The target was a DUF6547 family protein from Clostridium.

Target sequence (residues cited without a chain label): MEKGLLYYKEFIDKLVDMSKSCTDANNIKNGSYPKVAVYQNMNAILEKLSQEERQVLSDSIQSCYSSAVFDVLSYLEWLSCCRNMQISIDGEILSSSTFEGFSDDFIGRSNDWEWPK

Starting antibody Fv (heavy chain, HC, and light chain, LC, each numbered sequentially): VH: EVQLVESGAEVKKPGASVKVSCKASGYTFTSYYIHWVRQAPGQRLEWMGWIYPRHGFTKYSQKFQDRVTITRDTSASTAYMELSSLRSEDTAIYYCARRKEKKGKKVKLSEKGALPYWGQGTLVTVSS VL: QSALTQPASVSGSPGQSITISCTGTSSDIGKSKAISWFQQHPGKAPKLMLYDVSKRPSGVSSRFSGSKSGNTASLTISGLQAEDEADYYCSSVTEKMEQVFGGGTKLTVL

Here is the predicted structure of the unmutated complex.
């Protein structure tokens, strides 16, 4: 009900925040992963790249990361719409049908769209 | 008035690529999905994919995902569809189409396949 | 993966009602609410006639109606008119969020 709408908005906005926090993109942009053996080949590659090249690769990785979240939400949207899937948090069913749906609400909130009043 | 104007007809050889443009006007280009759908002579409509122009996210049909690339130029309000490794069976009319308006309080979840606005179509002929 | 199955042709006389069927899988039709119908006259782009199974866009005659039962969606045209002669395509959005079309049905008005 009212909590279901609040929890839905929080759910989407948390996923937006998570989608923008790709550790690999940050490591690539900054030019290194931690200096441990598992990353030595990646760090060797990054040493060969200019900062401009690292930024291009970082943006590509960040975009891929965000797109994965979008793809998962698109499937959940289909399940909610077409298979009557419901998600609940603390016993409150999320009000996922009120706005544009999981995937479009994620895109909107990712791009400074404001929740309708 | 919403309009989608596509680029002109193309004749291509097998193995080449084609890039069709779709210039949008009469609405906020970045706010609406653009779909690409093709139709070979006498054949069914085939969905190829879509793009959401604001961020450039795309979804491709499994049939075309290895050969199709959909892009956009937001400053030109134009979407593009490029199909590579052309074969004679790719001879078809290629349409761009805009999805029904983005949700306000009146738009519902299940409208995703609703395409009320279409370009005029671009004939691509692949012949040896 | 799946194609939606439509009859190749149907015919009717002016004033009659006709129905065009569109059959698919449970995931493509039975459980999907994202079912649309398109009309296409020769040489023209498709025109959206119905969406969400049965909703009409602005400017589409109430003679066009839609329904779904089981794994079959239906387009019904009542009061058939000469200008209704065209190809008709159903479509659905699948669980992978891909749009699929039926093979099309040629409607002839006799």
């Amino acid at each position: 009900m009212e909590k279901g709408l609040l929890y839905y908005k929080e759910f989407i906005d948390k996923l937006v925040d998570m989608s923008k926090s790709c550790t690999d993109a940050n490591n690539i942009k900054n030019g290194s992963y931690p200096k441990v053996a598992v990353y030595q080949n990646m760090n060797a590659i990054l040493e060969k790249l200019s900062q401009e090249e690292r930024q291009v690769l970082s943006d590509s990785i960040q975009s891929c990361y965000s797109s994965a979240v979008f793809d998962v939400l698109s499937y959940l949207e289909w399940l909610s719409c077409c298979r009557n899937m419901q998600i609940s948090i603390d016993g409150e069913i999320l009000s996922s049908s009120t706005f544009e749906g999981f995937s479009d609400d994620f895109i909107g909130r990712s791009n400074d769209w404001e929740w309708p009043k | 008035e919403v309009q989608l104007v596509e680029s002109g007809a193309e004749v291509k050889k097998p193995g080449a690529s084609v890039k069709v443009s779709c210039k949008a006007s009469g609405y906020t280009f970045t706010s609406y999905y653009i779909h690409w759908v093709r139709q070979a002579p006498g054949q069914r409509l085939e969905w190829m994919g879509w793009i959401y122009p604001r961020h450039g996210f795309t979804k491709y049909s499994q049939k075309f995902q290895d050969r199709v690339t959909i892009t956009r130029d937001t400053s030109a309000s134009t979407a593009y569809m490029e199909l590579s490794s052309l074969r004679s069976e790719d001879t078809a009319i290629y349409y761009c189409a805009r999805r029904k308006e983005k949700k306000g309080k009146k738009v519902k979840l299940s409208e995703k396949g609703a395409l009320p606005y279409w370009g005029q179509g671009t004939l691509v002929t692949v012949s040896s | 993966q799946s194609a939606l199955t439509q009859p190749a042709s149907v015919s009717g006389s002016p004033g009659q009602s006709i129905t065009i069927s569109c059959t698919g899988t449970s995931s493509d039709i039975g459980k999907s609410k994202a079912i649309s119908w398109f009309q296409q006259h020769p040489g023209k782009a498709p025109k959206l006639m119905l969406y969400d199974v049965s909703k009409r866009p602005s400017g589409v005659s109430s003679r066009f109606s839609g329904s779904k039962s089981g794994n079959t969606a239906s387009l019904t045209i009542s009061g058939l008119q000469a200008e209704d002669e065209a190809d008709y395509y159903c479509s659905s959005v699948t669980e992978k969020m891909e749009q699929v079309f039926g093979g099309g049905t040629k409607l002839t008005v006799l």

All structures and changes in binding described here were predicted by computation, and none was observed experimentally.

## Design 1

The starting Fv, serving as the reference, received HC Y52F and HC R54I in CDR-H2 and HC G104E in CDR-H3. HC Y52 had rested against I107, HC R54 had grazed N111, and HC G104 had no stable contact.

The combination was predicted to be tolerated, and the reference was unchanged. HC F52 still met I107, HC I54 lay against I107 and N111, and HC E104 remained unengaged. Elsewhere, HC R99 gained a salt bridge to D104 and LC E95 reached Y75. The tyrosine hydroxyl appeared dispensable in this pose.

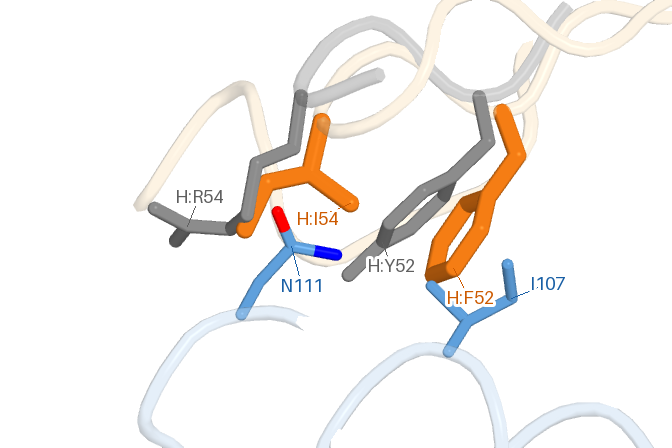
HC Y52F and HC R54I with I107 and N111, showing old side chains in gray, new ones in orange and target residues in blue. Only one of the repeated predictions is pictured each time, with dashes for its possible hydrogen bonds; a bond that most other predictions lack is treated as absent in the text.

## Design 2

HC K105R altered a CDR-H3 lysine that had no persistent contact with the target.

The design ranked level with the reference and was not kept. The arginine only brushed S97 and T98, so exchanging one long cation for another probably changed little.

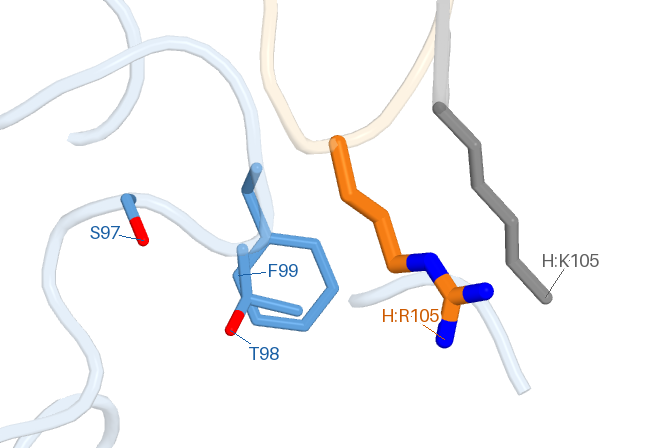
HC K105R near S97, T98 and F99, with the earlier binder superposed on the new pose.

## Design 3

LC K33R replaced a CDR-L1 lysine in marginal contact with C81 and C82.

It was expected neither to help nor to hurt, and the reference stood. The arginine was equally peripheral. HC R99 paired with D104 and HC L109 reached C81, while HC F57 lost S67 and HC K112 no longer lay against E77, changes that may have offset one another.

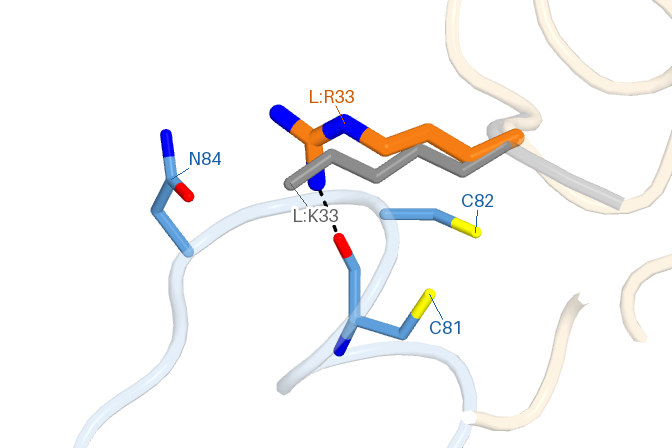
LC K33R beside C81, C82 and N84.

## Design 4

HC S110R (CDR-H3), LC S32V (CDR-L1) and LC T94V (CDR-L3) were combined. The original small, polar residues had lightly touched C81, C82 and W78, respectively, along one target helix.

Together they were predicted to weaken binding and were discarded. No reliable pose was obtained. Arginine may have been too large for the space beside C81, but its effect could not be separated from those of the valines.

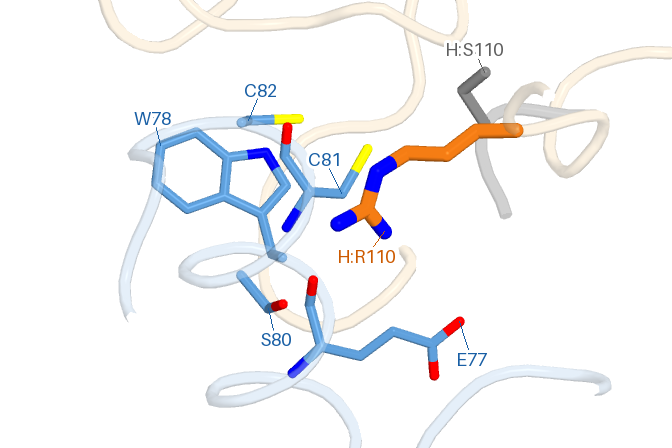
HC S110R near E77, W78, C81 and C82, superposed on the reference pose.

## Design 5

HC S110F alone placed an aromatic ring where the serine had grazed C81.

The substitution was predicted to be damaging and was not retained. The complex could not be modelled with confidence. Because both replacements at this position were bulky, limited room was a plausible explanation.

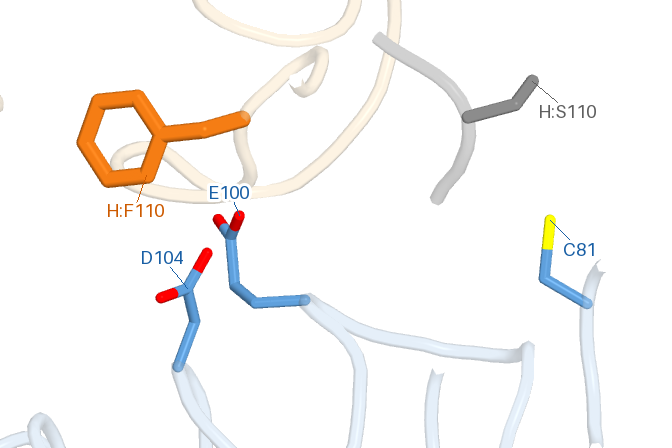
HC S110F with C81, E100 and D104, superposed on the reference pose.

## Design 6

This design carried HC R54N, HC K112H and LC S27L. HC R54 had skimmed N111, HC K112 in CDR-H3 had lain against E77 and formed a salt bridge with it, and LC S27 in CDR-L1 had no regular partner.

It ranked lower than the reference and was set aside, with its pose unresolved. Histidine is shorter than lysine and mostly uncharged at neutral pH, so loss of the E77 salt bridge was a likely contributor, although the substitution was not tested alone.

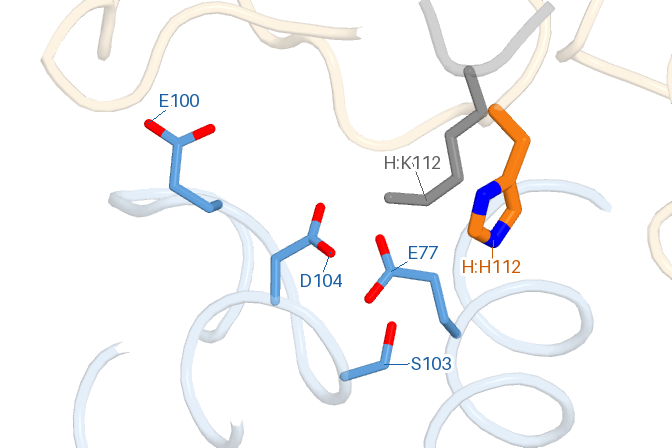
HC K112H with E77, E100, S103 and D104.

## Design 7

HC Y33D in CDR-H1 was combined with HC W50F and HC Y52G in CDR-H2. HC Y33 had rested on D104 and hydrogen-bonded to it, while HC W50 had covered F70 and HC Y52 had covered I107.

The set was expected to hurt binding and was dropped. No dependable pose emerged. Aspartate would have placed a negative charge near D104, and the other substitutions reduced the aromatic surface facing a hydrophobic patch. Either effect could have contributed.

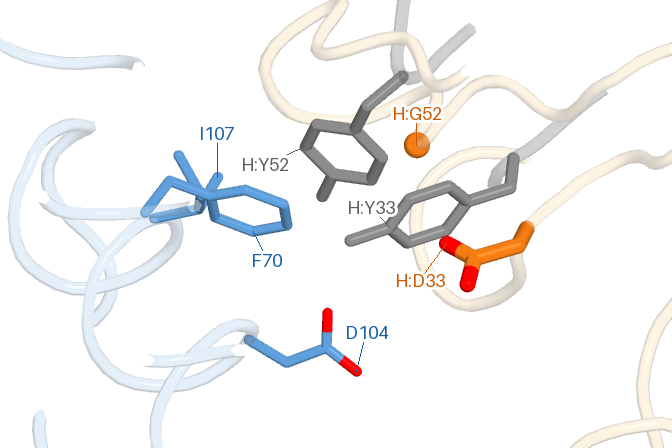
HC Y33D and HC Y52G with F70, D104 and I107.

## Design 8

HC V107A shortened a CDR-H3 residue that had made only glancing contact with F99 in a target loop.

Predicted binding was essentially unchanged, and the reference stayed. The alanine formed a main-chain hydrogen bond with S97. HC L109 and LC K33 engaged C81 and LC K31 reached W78, while HC F57 lost S67. The valine side chain seemed to have contributed little.

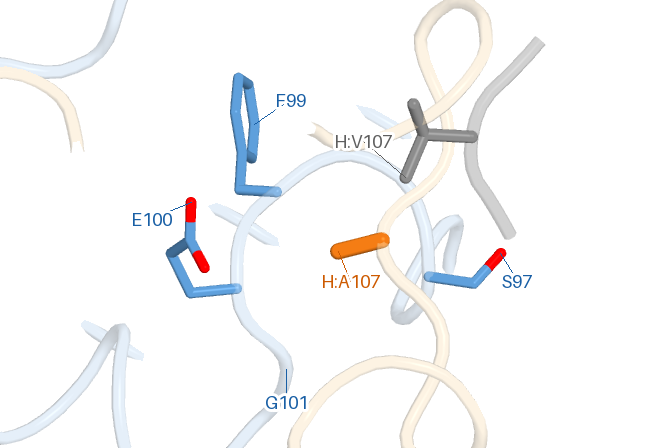
HC V107A near S97, F99, E100 and G101, with the earlier binder superposed on the new pose.

## Design 9

HC S31I (CDR-H1), HC L109M (CDR-H3) and LC D28Y (CDR-L1) were introduced together. HC L109 had contacted E77, S97 and G101, whereas the other two residues had no consistent partners.

The combination was predicted to strengthen binding and became the reference. The pose shifted, and HC M109 settled against E77, W78 and C81, while HC I31 and LC Y28 remained unengaged. HC K59 came to rest on F70 and formed a salt bridge with D71, and HC R99 paired with D104. HC F57 lost S66, LC M97 lost W78, and HC K112 no longer packed against E77. Flexible, unbranched methionine may have suited the helix surface around W78, but the gain could not be assigned to any one substitution.

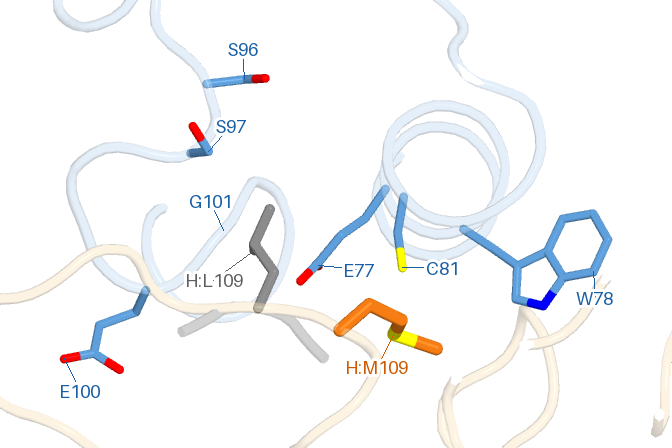
HC L109M with E77, W78, C81, S97 and G101.

## Design 10

HC Y52K, HC K105G and HC V107R were made in the new reference. HC Y52 had lain against I107, and HC K105 had brushed T98 and F99. HC V107 had rested on F99 and E100, with a main-chain hydrogen bond to F99.

The design ranked about equally and was not adopted. HC K52 and HC R107 had no stable contacts, while HC G105 formed a main-chain hydrogen bond with S97. HC H55, HC R99 and HC K112 lost polar contacts with N111, D104 and E100, respectively. However, HC K108 took over the contacts with F99 and E100, suggesting that CDR-H3 could engage this loop in more than one way.

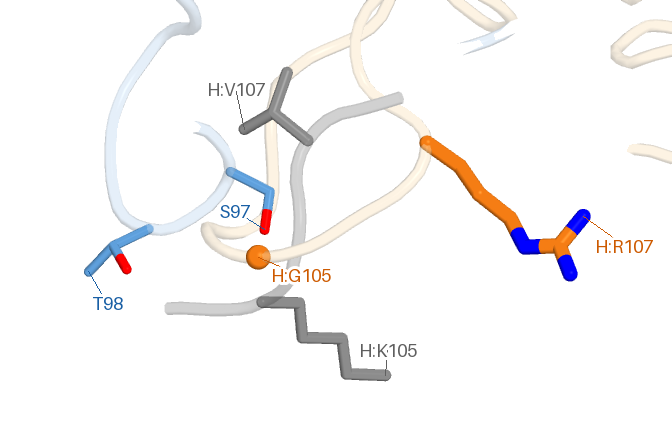
HC K105G and HC V107R near S97 and T98, with the earlier binder superposed on the new pose.

## Design 11

LC E95Y replaced a CDR-L3 glutamate that had lain against Y75 and W78 and formed a main-chain hydrogen bond with Y75.

The substitution was predicted to be neutral, so the reference was retained. Tyrosine covered the same aromatic residues without the hydrogen bond, and HC K106 gained a hydrogen bond to the T98 backbone. Surface coverage probably mattered more here than negative charge.

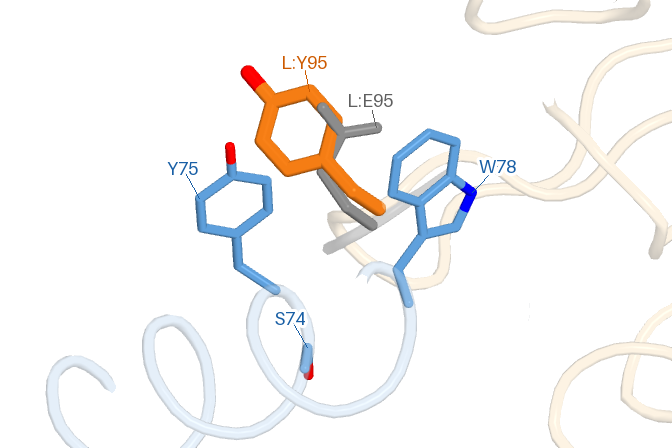
LC E95Y with S74, Y75 and W78.

## Design 12

HC S110F was examined again, now next to HC M109. In this reference, too, the serine had only just reached C81.

The design ranked far lower and was rejected. Again, no pose could be assigned with confidence. The result in both backgrounds supported the inference that this position could not accommodate a large side chain.

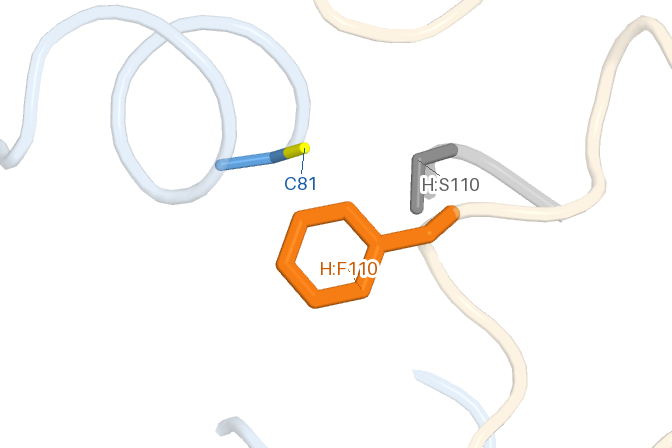
HC S110F beside C81.

## Design 13

HC R54T, HC K59T and HC K102R were combined. In CDR-H2, HC R54 had grazed N111 and W113, and HC K59 had rested on F70 while pairing with D71. HC K102 in CDR-H3 had lightly touched E100.

The set was predicted to weaken binding substantially and was not carried forward. Its pose was uncertain. Threonine, being short and neutral, could not have reproduced the salt bridge from HC K59 to D71. This was a plausible cause, although the other substitutions were not excluded.

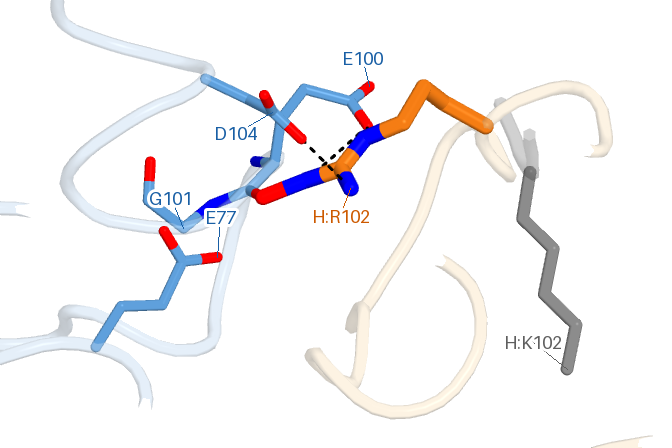
HC K102R with E77, E100, G101 and D104.

## Design 14

HC Y33R alone replaced the CDR-H1 tyrosine that had leaned on D104 and hydrogen-bonded to it.

The substitution was predicted to be strongly advantageous, and this design became the reference. HC R33 formed a salt bridge with D104, which HC R99 relinquished. HC Y52 moved from I107 onto D104 and hydrogen-bonded to E100, HC R54 settled against W113, and HC H55 lost its hydrogen bond to N111. The gain probably arose from replacing a neutral donor with a long, positively charged one at an acidic site, together with the adjustment of CDR-H2.

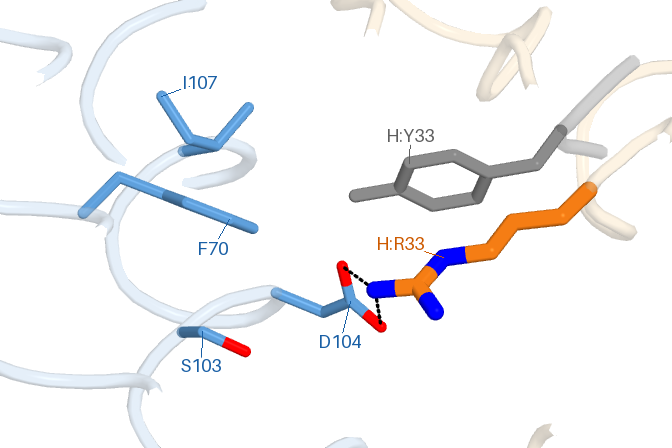
HC Y33R with F70, S103, D104 and I107.

## Design 15

HC R33T placed a short, neutral residue where the arginine had formed its salt bridge with D104.

This was expected to hurt binding severely, and the reference was kept. Threonine made no lasting contact, and HC Y52, HC R54 and HC K105 lost their interactions with E100, W113 and P116, respectively. HC R99 paired with D104 again but evidently did not compensate, suggesting that the placement of the positive charge mattered.

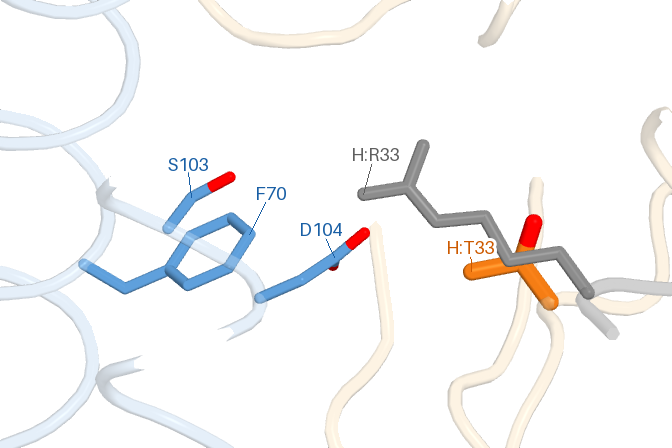
HC R33T with F70, S103 and D104.

## Final design and target preferences

Design 14 was the best overall. It carried HC S31I, HC Y33R, HC L109M and LC D28Y, ranked far higher than the starting Fv, and had a confidently predicted interface.

Final sequence: VH: EVQLVESGAEVKKPGASVKVSCKASGYTFTIYRIHWVRQAPGQRLEWMGWIYPRHGFTKYSQKFQDRVTITRDTSASTAYMELSSLRSEDTAIYYCARRKEKKGKKVKMSEKGALPYWGQGTLVTVSS VL: QSALTQPASVSGSPGQSITISCTGTSSYIGKSKAISWFQQHPGKAPKLMLYDVSKRPSGVSSRFSGSKSGNTASLTISGLQAEDEADYYCSSVTEKMEQVFGGGTKLTVL

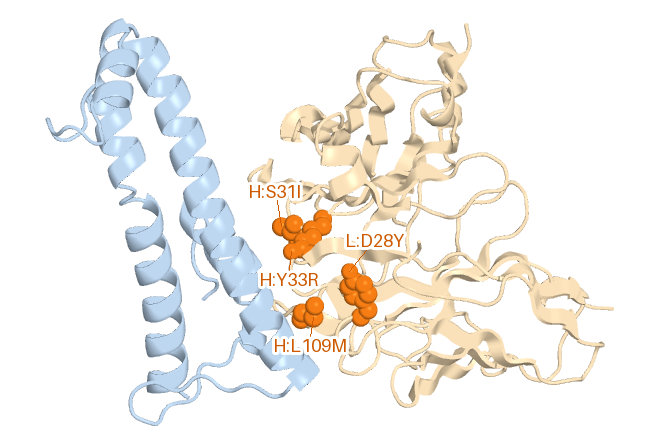
The final complex, with the target in pale blue, the binder in pale orange and side chains differing from the start as orange spheres.

The predictions favored long, positively charged side chains facing the target's acidic residues. The clearest case was arginine at HC position 33, opposite D104. In the final model, HC K59 also paired with D71, HC K102 with E100, and HC K112 with E77 and D104, although none of these lysines was tested alone.

Aromatic and flexible nonpolar residues covered the target helices. HC W50 and HC F57 met F70, HC H55 and HC F57 met I107, HC M109 lay on E77, W78 and C81, and LC M97 contacted F70, S74 and E77. Either glutamate or tyrosine at LC position 95 could cover Y75 and W78. HC positions 52, 105 and 107 tolerated varied side chains in the backgrounds examined.

The predictions argued against bulk at HC position 110, where serine was preferred, and against a short, neutral residue at HC position 33. With less certainty, because the substitutions came in combinations, they also disfavored an acidic residue facing D104, removal of the charge at HC positions 59 or 112, and a broad loss of aromatic surface opposite F70 and I107.